A tryptophan, with a large flat ring for a binder to lean against, marks one side of this site on a YopX protein domain-containing protein from Douglaswolinvirus. The rest is a run of strands rich in aromatic and small side chains, bordered by loops. The binder was a 73-residue minibinder that met the site with two helices. All structures and outcomes described here were predicted by a model, and none was checked by experiment.

Target sequence: MKMSFEEAFKCMKNGGAVKPSTWYDDTYMMIDGTDFVDNIGNRTFLSYKEVIAEWEQVATIKVGDQLFCRDNDTNKKVFFYIAYAAGRFFAVNVYDENGDYYVQSHLEWLENEIKDNYTIVGNWNAKDLMEDC

Starting binder: SKREELKEKAEFLKEVIKMLKKTIKNLEKEIDAMEDDEDLKEEREEAIIKRAAHQQAKQLAELFLKKVEKRLQ

Co-folded model of the target and the binder:
């Protein structure tokens, strides 16, 4: 979905990954603490060209999401927390007896891997609980 | 009811936090056990990263719980 820089910034504040139309590779931008970083965690900078560009979200999941999923083969319920650590994205399954998790270097690859094996039936994020009057 | 849904979310989050604390504690023990062992250096680094991911998940669950409990006041 196309968006303004203001909307993209808001998306990143909520843990999303976004890409301006002026970038031609698989690089994207996110916020880590107080810094803008690219998809491998290097600090990144914006020019006026990016600020006035069209932006898009590169994945529908966000860092900080709790995903409610159903296993495509077994129909069992699975819960993932989407985390970011040391330049990598994790889908952490708290209830897995073996402690298994998924890890990827790109958020959209993590999303694709999840969707290969699961159906996302809902998600819950801090924004859903932070709406105040 | 919305209030009952929030109470159920709070209980779920408390369980999740308890389980994450246990996993983090076990990872910390594993990491300590591999300290100064050159043969286990890569395995220790992976455990440190796994702990960081679980710590972030716990912090998120704690944030959600705080917000749910605030809504229940």
């Amino acid at each position: 979905m196309k968006m303004s820089f203001e909307e993209a910034f808001k998306c990143m504040k909520n843990g999303g990954a976004v890409k301006p139309s002026t970038w031609y590779d698989d690089t994207y931008m996110m916020i880590d603490g107080t810094d803008f970083v690219d998809n491998i965690g290097n600090r990144t900078f914006l020019s006026y060209k990016e600020v006035i560009a069209e932006w898009e979200q590169v994945a529908t999941i966000k860092v900080g999401d709790q995903l409610f999923c159903r296993d495509n083969d077994t129909n069992k319920k699975v819960f993932f927390y989407i985390a970011y650590a040391a330049g990598r994205f994790f889908a952490v399954n708290v209830y897995d007896e073996n402690g298994d998790y998924y890890v990827q270097s790109h958020l959209e690859w993590l999303e694709n891997e999840i969707k290969d094996n699961y159906t996302i039936v809902g998600n819950w994020n801090a924004k859903d609980l932070m709406e105040d009057c | 009811s919305k209030r009952e849904e929030l109470k159920e979310k709070a209980e779920f989050l408390k369980e999740v936090i308890k389980m994450l604390k246990k996993t983090i504690k076990n990872l910390e023990k594993e990491i300590d056990a591999m300290e100064d062992d050159e043969d286990l250096k890569e395995e220790r680094e992976e455990a440190i990263i796994k702990r960081a991911a679980h710590q972030q998940a716990k912090q998120l669950a704690e944030l959600f719980l705080k917000k749910v409990e605030k809504r229940l006041q």

Trial 1 combined F12I and K50E. The binder's Phe12, in the first helix, had rested on the target's Phe79, while Lys50, in the second, lay against Tyr101 and hydrogen-bonded to the backbone of Gly99. The pair ranked lower than the starting design, and the model could not place the variant reliably. Losing an aromatic ring may have mattered, as may putting an acid near an acidic target loop, but the two effects could not be separated.

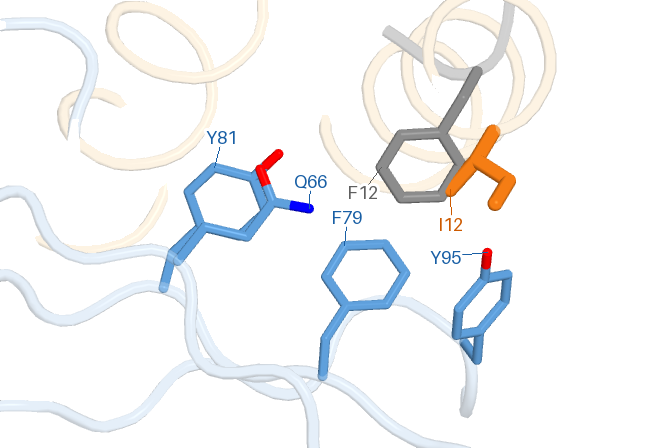
F12I beside the target's Phe79, Tyr81 and Tyr95, with the old side chain in gray, the new one in orange and target residues in blue. Here and below, any dashes link polar atoms that lie close in one sampled model; some don't hold up in repeat predictions, and the text doesn't count them.

Trial 2 made the replacements E15F, V16I and K50M. In the binder's first helix, Glu15 had only grazed the target's Tyr95 and Val16 sat against Tyr81 and Val94; Lys50 met Gly99 and Tyr101 as before. Together they were computed to be unfavorable. No dependable binding arrangement emerged. Added bulk at two neighboring positions might have crowded the interface, though any of the three could have been responsible.

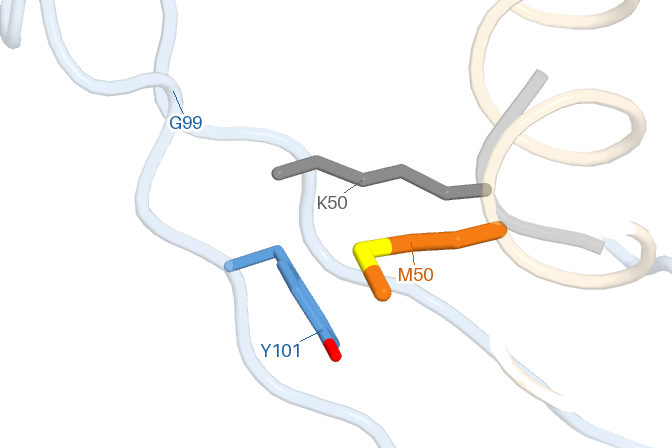
K50M with the target's Gly99 and Tyr101.

In trial 3, K9R and F12Y altered the first-helix residues that touched the target's Trp124 and Phe79, respectively. The ranking was essentially unchanged, and the starting design was retained. Arg9 still lay on Trp124, but Tyr12 left Phe79 and merely brushed Tyr95. The binder's Arg71 gained a salt bridge to the target's Asp132, so a loss and a gain may have offset each other.

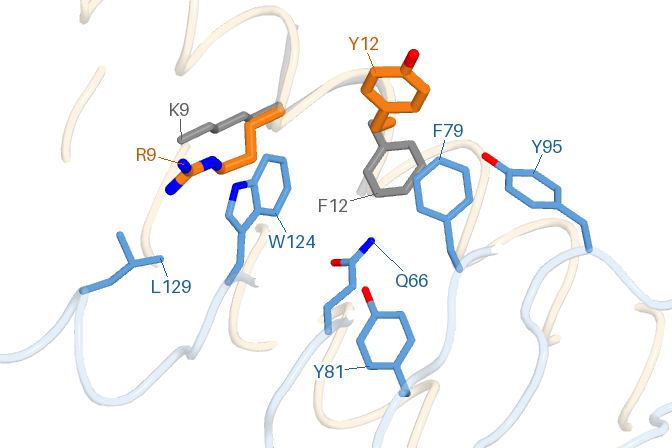
F12Y and K9R among the target's Phe79, Tyr95, Trp124 and Leu129.

Trial 4 paired F64M with K67L late in the second helix, where Phe64 covered the target's Trp124, Asn125 and Leu129, and Lys67 also reached Leu129. The modelled interaction stayed about as strong, and neither replacement was kept. Met64 touched Gln66, Trp124, Asn125 and Ala126, while Leu67 met Leu129 and Met130. Elsewhere, the binder's Lys22 formed a salt bridge with Glu97, and its Met19 lost Val94. One set of contacts seemed to have been traded for a comparable one.

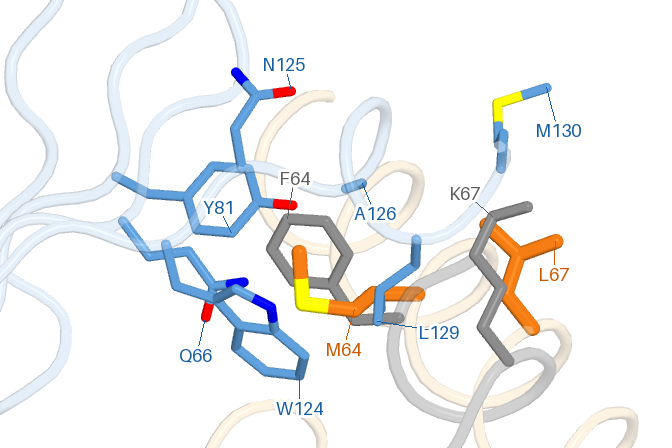
F64M and K67L near the target's Gln66, Trp124, Leu129 and Met130.

Trial 5 introduced Q56Y and F64L in the second helix. Gln56 had lain against the target's Ala83 and Tyr84 and hydrogen-bonded to the Tyr84 backbone, and Phe64 occupied the patch around Trp124. This variant was inferior by the score, and its position on the target was uncertain. Tyrosine was unlikely to reproduce the glutamine's hydrogen bond, though the smaller side chain at 64 could also have contributed.

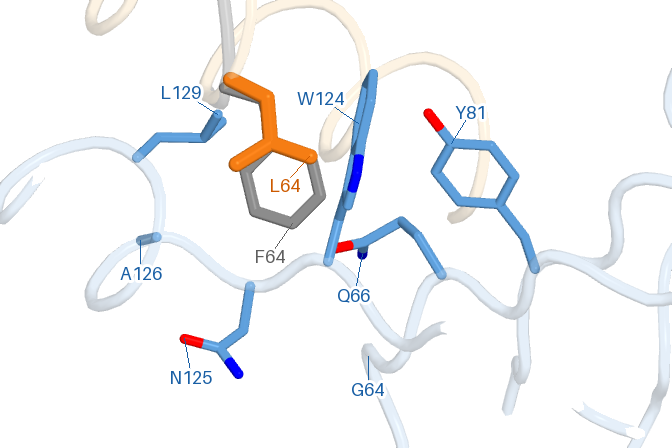
F64L with the target's Gln66, Trp124, Asn125 and Leu129.

Trial 6 consisted of A57Y alone, at a second-helix alanine that sat against the target's Tyr81. The replacement was expected to hurt, and it left no trustworthy model of the complex. An alanine in direct contact implies that the helix runs close to the target, probably too close for a tyrosine ring.

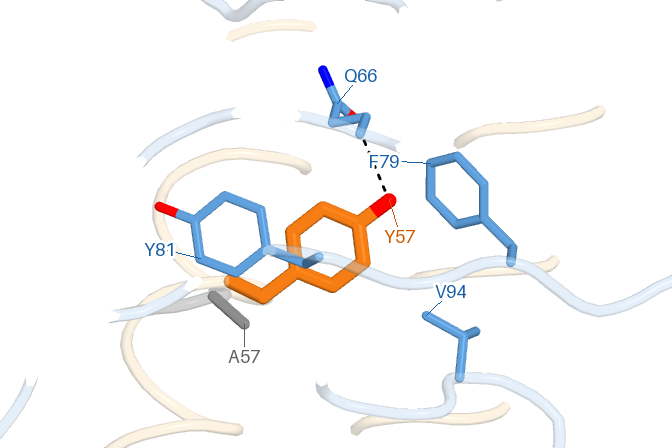
A57Y beside the target's Tyr81, Phe79 and Val94.

Trial 7 placed A57E at the same spot opposite the target's Tyr81. The modelled interaction got weaker, again with no well-defined placement. Glutamate would bring a charge into largely nonpolar surroundings, but the simplest explanation covering both replacements was that they outgrew the available space.

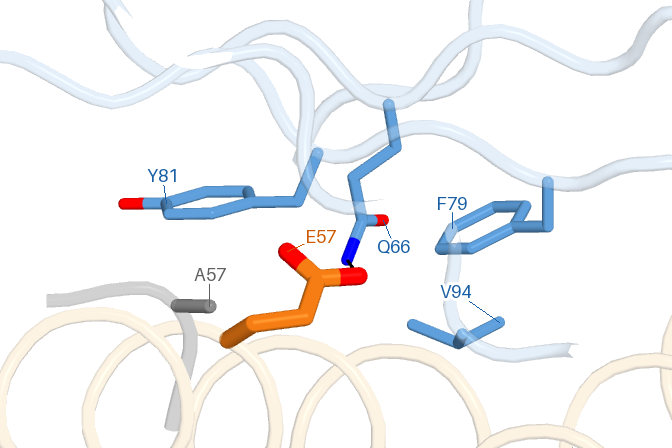
A57E beside the target's Tyr81, Phe79 and Val94.

Trial 8 tested K9M, changing the first-helix lysine that leaned on the target's Trp124. It was computed to be favorable and became the best design so far. Met9 kept Trp124 and added Leu129, while the binder's Lys67 lost its contact with that leucine. Methionine offers a flexible chain like lysine's without the charge, which probably suited this hydrophobic patch. That reading also fitted the lack of gain from the variant containing Arg9.

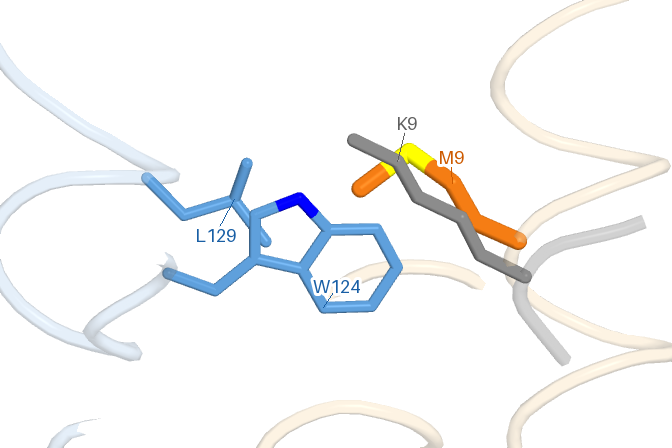
K9M against the target's Trp124 and Leu129.

Trial 9 added L20N, L63V and R71F to the Met9 design. Leu20, in the first helix, had touched the target's Val94; in the second helix, Leu63 skimmed Ala126 and Arg71 rested on Met130. The variant ranked far lower and could not be positioned with confidence. A polar asparagine facing a valine was a plausible cause, although valine's poor fit to helices and the change at 71 could not be excluded.

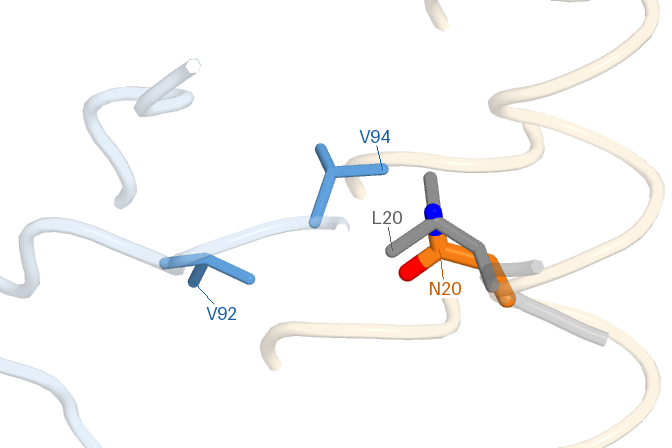
L20N near the target's Val92 and Val94, with the variant laid onto the earlier design's pose.

Trial 10 made the single replacement Q56L, where the binder's glutamine touched the target's Ala83 and hydrogen-bonded to the backbone of Tyr84. The change was computed to be unfavorable, and the binding geometry was left unresolved. Leucine is similar in size but cannot form a side-chain hydrogen bond. Along with the earlier Tyr56 variant, this suggested that the target's strand needed a well-placed polar partner here.

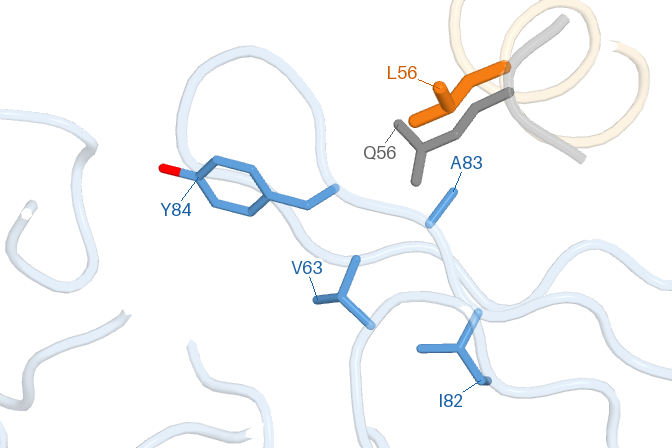
Q56L with the target's Ala83 and Tyr84.

Trial 11 put phenylalanines at two second-helix positions through I49F and K67F. Ile49 had nestled against the target's Ala86 and Phe90, and Lys67 now lay on Met130. The pair was expected to hurt. With no reliable complex to inspect, it remained a guess whether a rigid ring was too bulky at one position or at both.

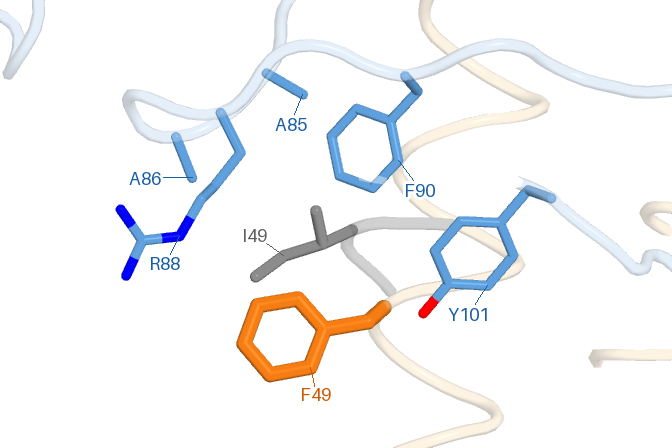
I49F among the target's Ala85, Ala86, Arg88, Phe90 and Tyr101.

In trial 12, F64K and R71K replaced the binder's ring over the target's Gln66, Trp124, Asn125 and Ala126, and its arginine against Met130. The score hardly moved, so the Met9 design stayed. Lys64 touched Gln66 and hydrogen-bonded to the Asn125 backbone, and Lys71 bonded to the Leu129 backbone. The binder's Lys50 also touched Gly99 and bonded to the backbone of Asn98. Polar contacts apparently could stand in for the ring's packing.

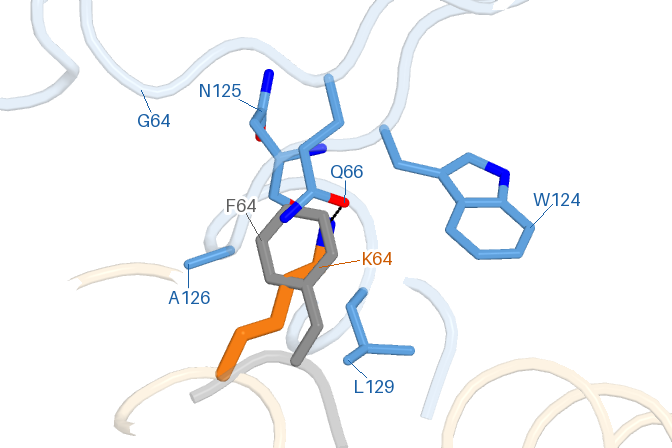
F64K near the target's Gln66, Trp124 and Asn125.

Trial 13 tried K22R at a first-helix position with no lasting target contact. It was computed to be neutral and was not carried forward. Arg22 found no steady partner either, as might be expected of a conservative swap outside the interface. Elsewhere, the binder's Lys50 gained contact with Gly99 and its Leu20 lost Val94.

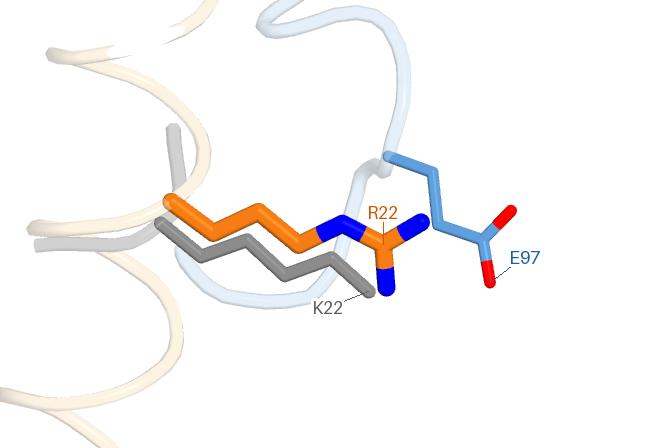
K22R with the target's Glu97.

Trial 14 combined V16A and K50I. The binder's Val16 had pressed on the target's Tyr81 and Val94, and Lys50 on Tyr101. The modelled interaction got much stronger, making this the best design so far. Ala16 touched only Val94, and Ile50 remained on Tyr101. The binder's Met9 gained the target's Phe68, its Phe12 shifted from Phe68 and Trp124 toward Val94, and its Val68 reached Trp124.

A smaller residue at 16 may have let the helices settle better, consistent with the lower rank of the Ile16 variant. Isoleucine may also have suited the face of Tyr101, though the Met50 variant showed that a nonpolar residue there did not guarantee a gain. Neither replacement was tested alone.

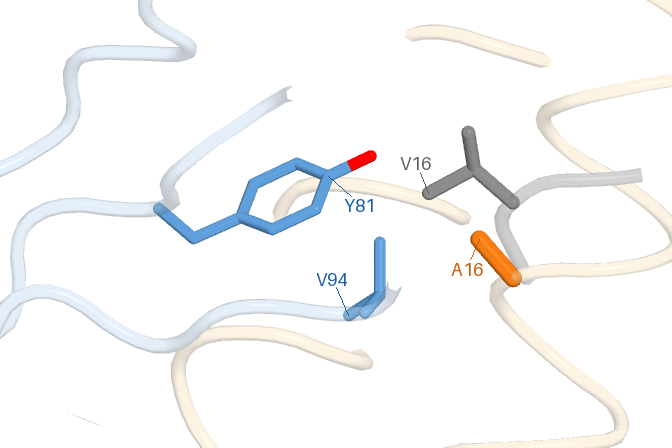
V16A beside the target's Tyr81 and Val94.

Trial 15 applied F64M and K67L to this new design, in which Phe64 spanned the target's Gln66, Trp124, Asn125, Ala126 and Leu129, and Lys67 touched Leu129. This time the pair ranked lower. Met64 kept those partners except Asn125, and Leu67 met Ala126, Leu129 and Met130. The binder's Met9 lost Phe68, and both Phe12 and Met19 lost Val94. Meanwhile Phe12 gained Phe68, Met19 reached Glu97, and Arg71 hydrogen-bonded to the Leu129 backbone. These exchanges did not clearly explain the drop, but the effect of the pair evidently depended on the rest of the binder.

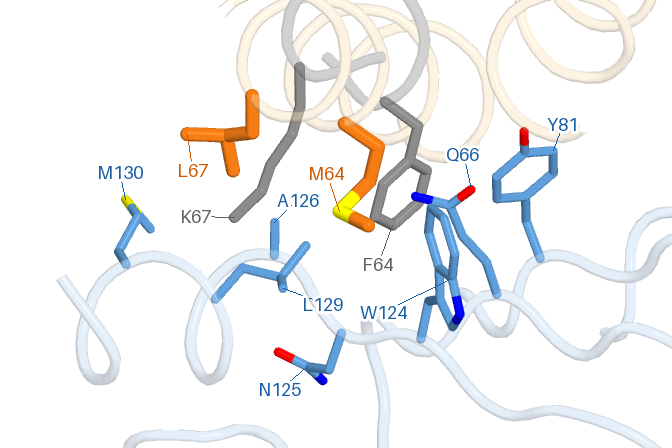
F64M and K67L near the target's Trp124, Ala126, Leu129 and Met130.

Trial 16 brought together N26K, L60G and F64R. Asn26, in the first helix, had no persistent partner; Leu60 lay on the target's Gly64 and Tyr81, and Phe64 covered the patch around Trp124. The variant was superior by the score and became the best design so far. Arg64 lay against Gln66 and Trp124 and hydrogen-bonded to the backbones of the target's Gly64 and Trp124. Gly60 only grazed Tyr81, and Lys26 made no steady contact. The binder's Phe12 and Met19 lost Val94, and its Ala61 lost Tyr81.

Arginine can pack with its flat tip while donating hydrogen bonds, a combination that methionine, leucine and lysine lack. Glycine one turn away may have made room for it, although the credit belonged to the three replacements jointly.

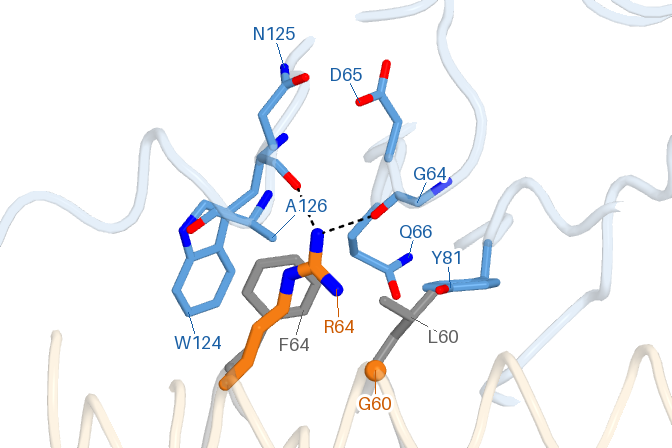
F64R and L60G among the target's Gly64, Gln66, Tyr81 and Trp124.

Trial 17 examined M19F, at a first-helix methionine resting on the target's Tyr95 and Asp96. It ranked about level with the best design so far and was not adopted. Phe19 kept both partners and added Glu97, suggesting that this loop had room for a ring but offered little in return.

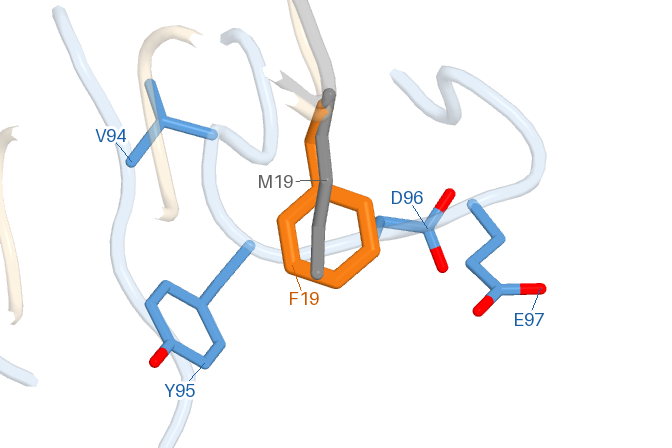
M19F along the target's Val94, Tyr95, Asp96 and Glu97.

The best design overall came from trial 16 and carried K9M, V16A, N26K, K50I, L60G and F64R. It ranked far higher than the starting binder, and its interface was predicted with confidence.

Final binder: SKREELKEMAEFLKEAIKMLKKTIKKLEKEIDAMEDDEDLKEEREEAIIIRAAHQQAKQGAELRLKKVEKRLQ

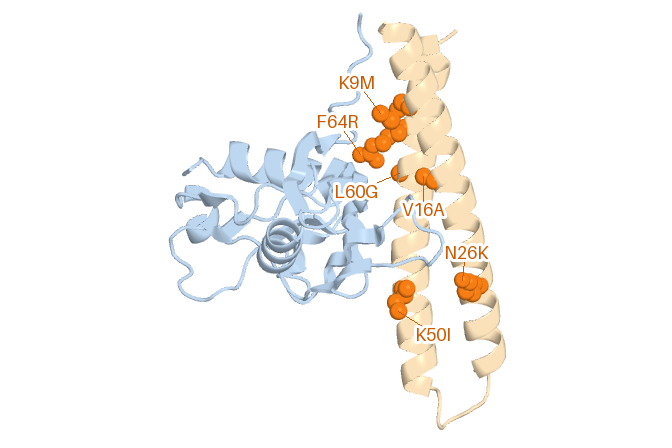
The whole final complex, with the target in pale blue, the binder in pale orange and side chains that differ from the start as orange spheres.

The predictions favored nonpolar side chains on this target's hydrophobic patches: Met9, Leu13 and Val68 of the binder around Trp124, Phe12 on Phe79 and Tyr95, Leu20 on Val94, and Ile49 and Ile50 on Phe90 and Tyr101, respectively. Where the helices ran close, they favored small residues, namely Ala57 against Tyr81 and, on less direct evidence, Ala16 against Val94. The target's backbone called for hydrogen-bonding partners, supplied by Gln56 at Tyr84 and by Arg64, accompanied by Gly60, at Gly64 and Trp124. The binder's Glu46 paired with Arg88 in both the starting and final models, though it was never varied.

The clearest things to avoid were a larger side chain at binder position 57 and a nonpolar one at 56. A polar residue at 20, a ring at 49 and an acid at 50 were also suspect, but appeared only alongside other replacements. Enlarging position 19 or exchanging basic residues at 22 brought no predicted gain.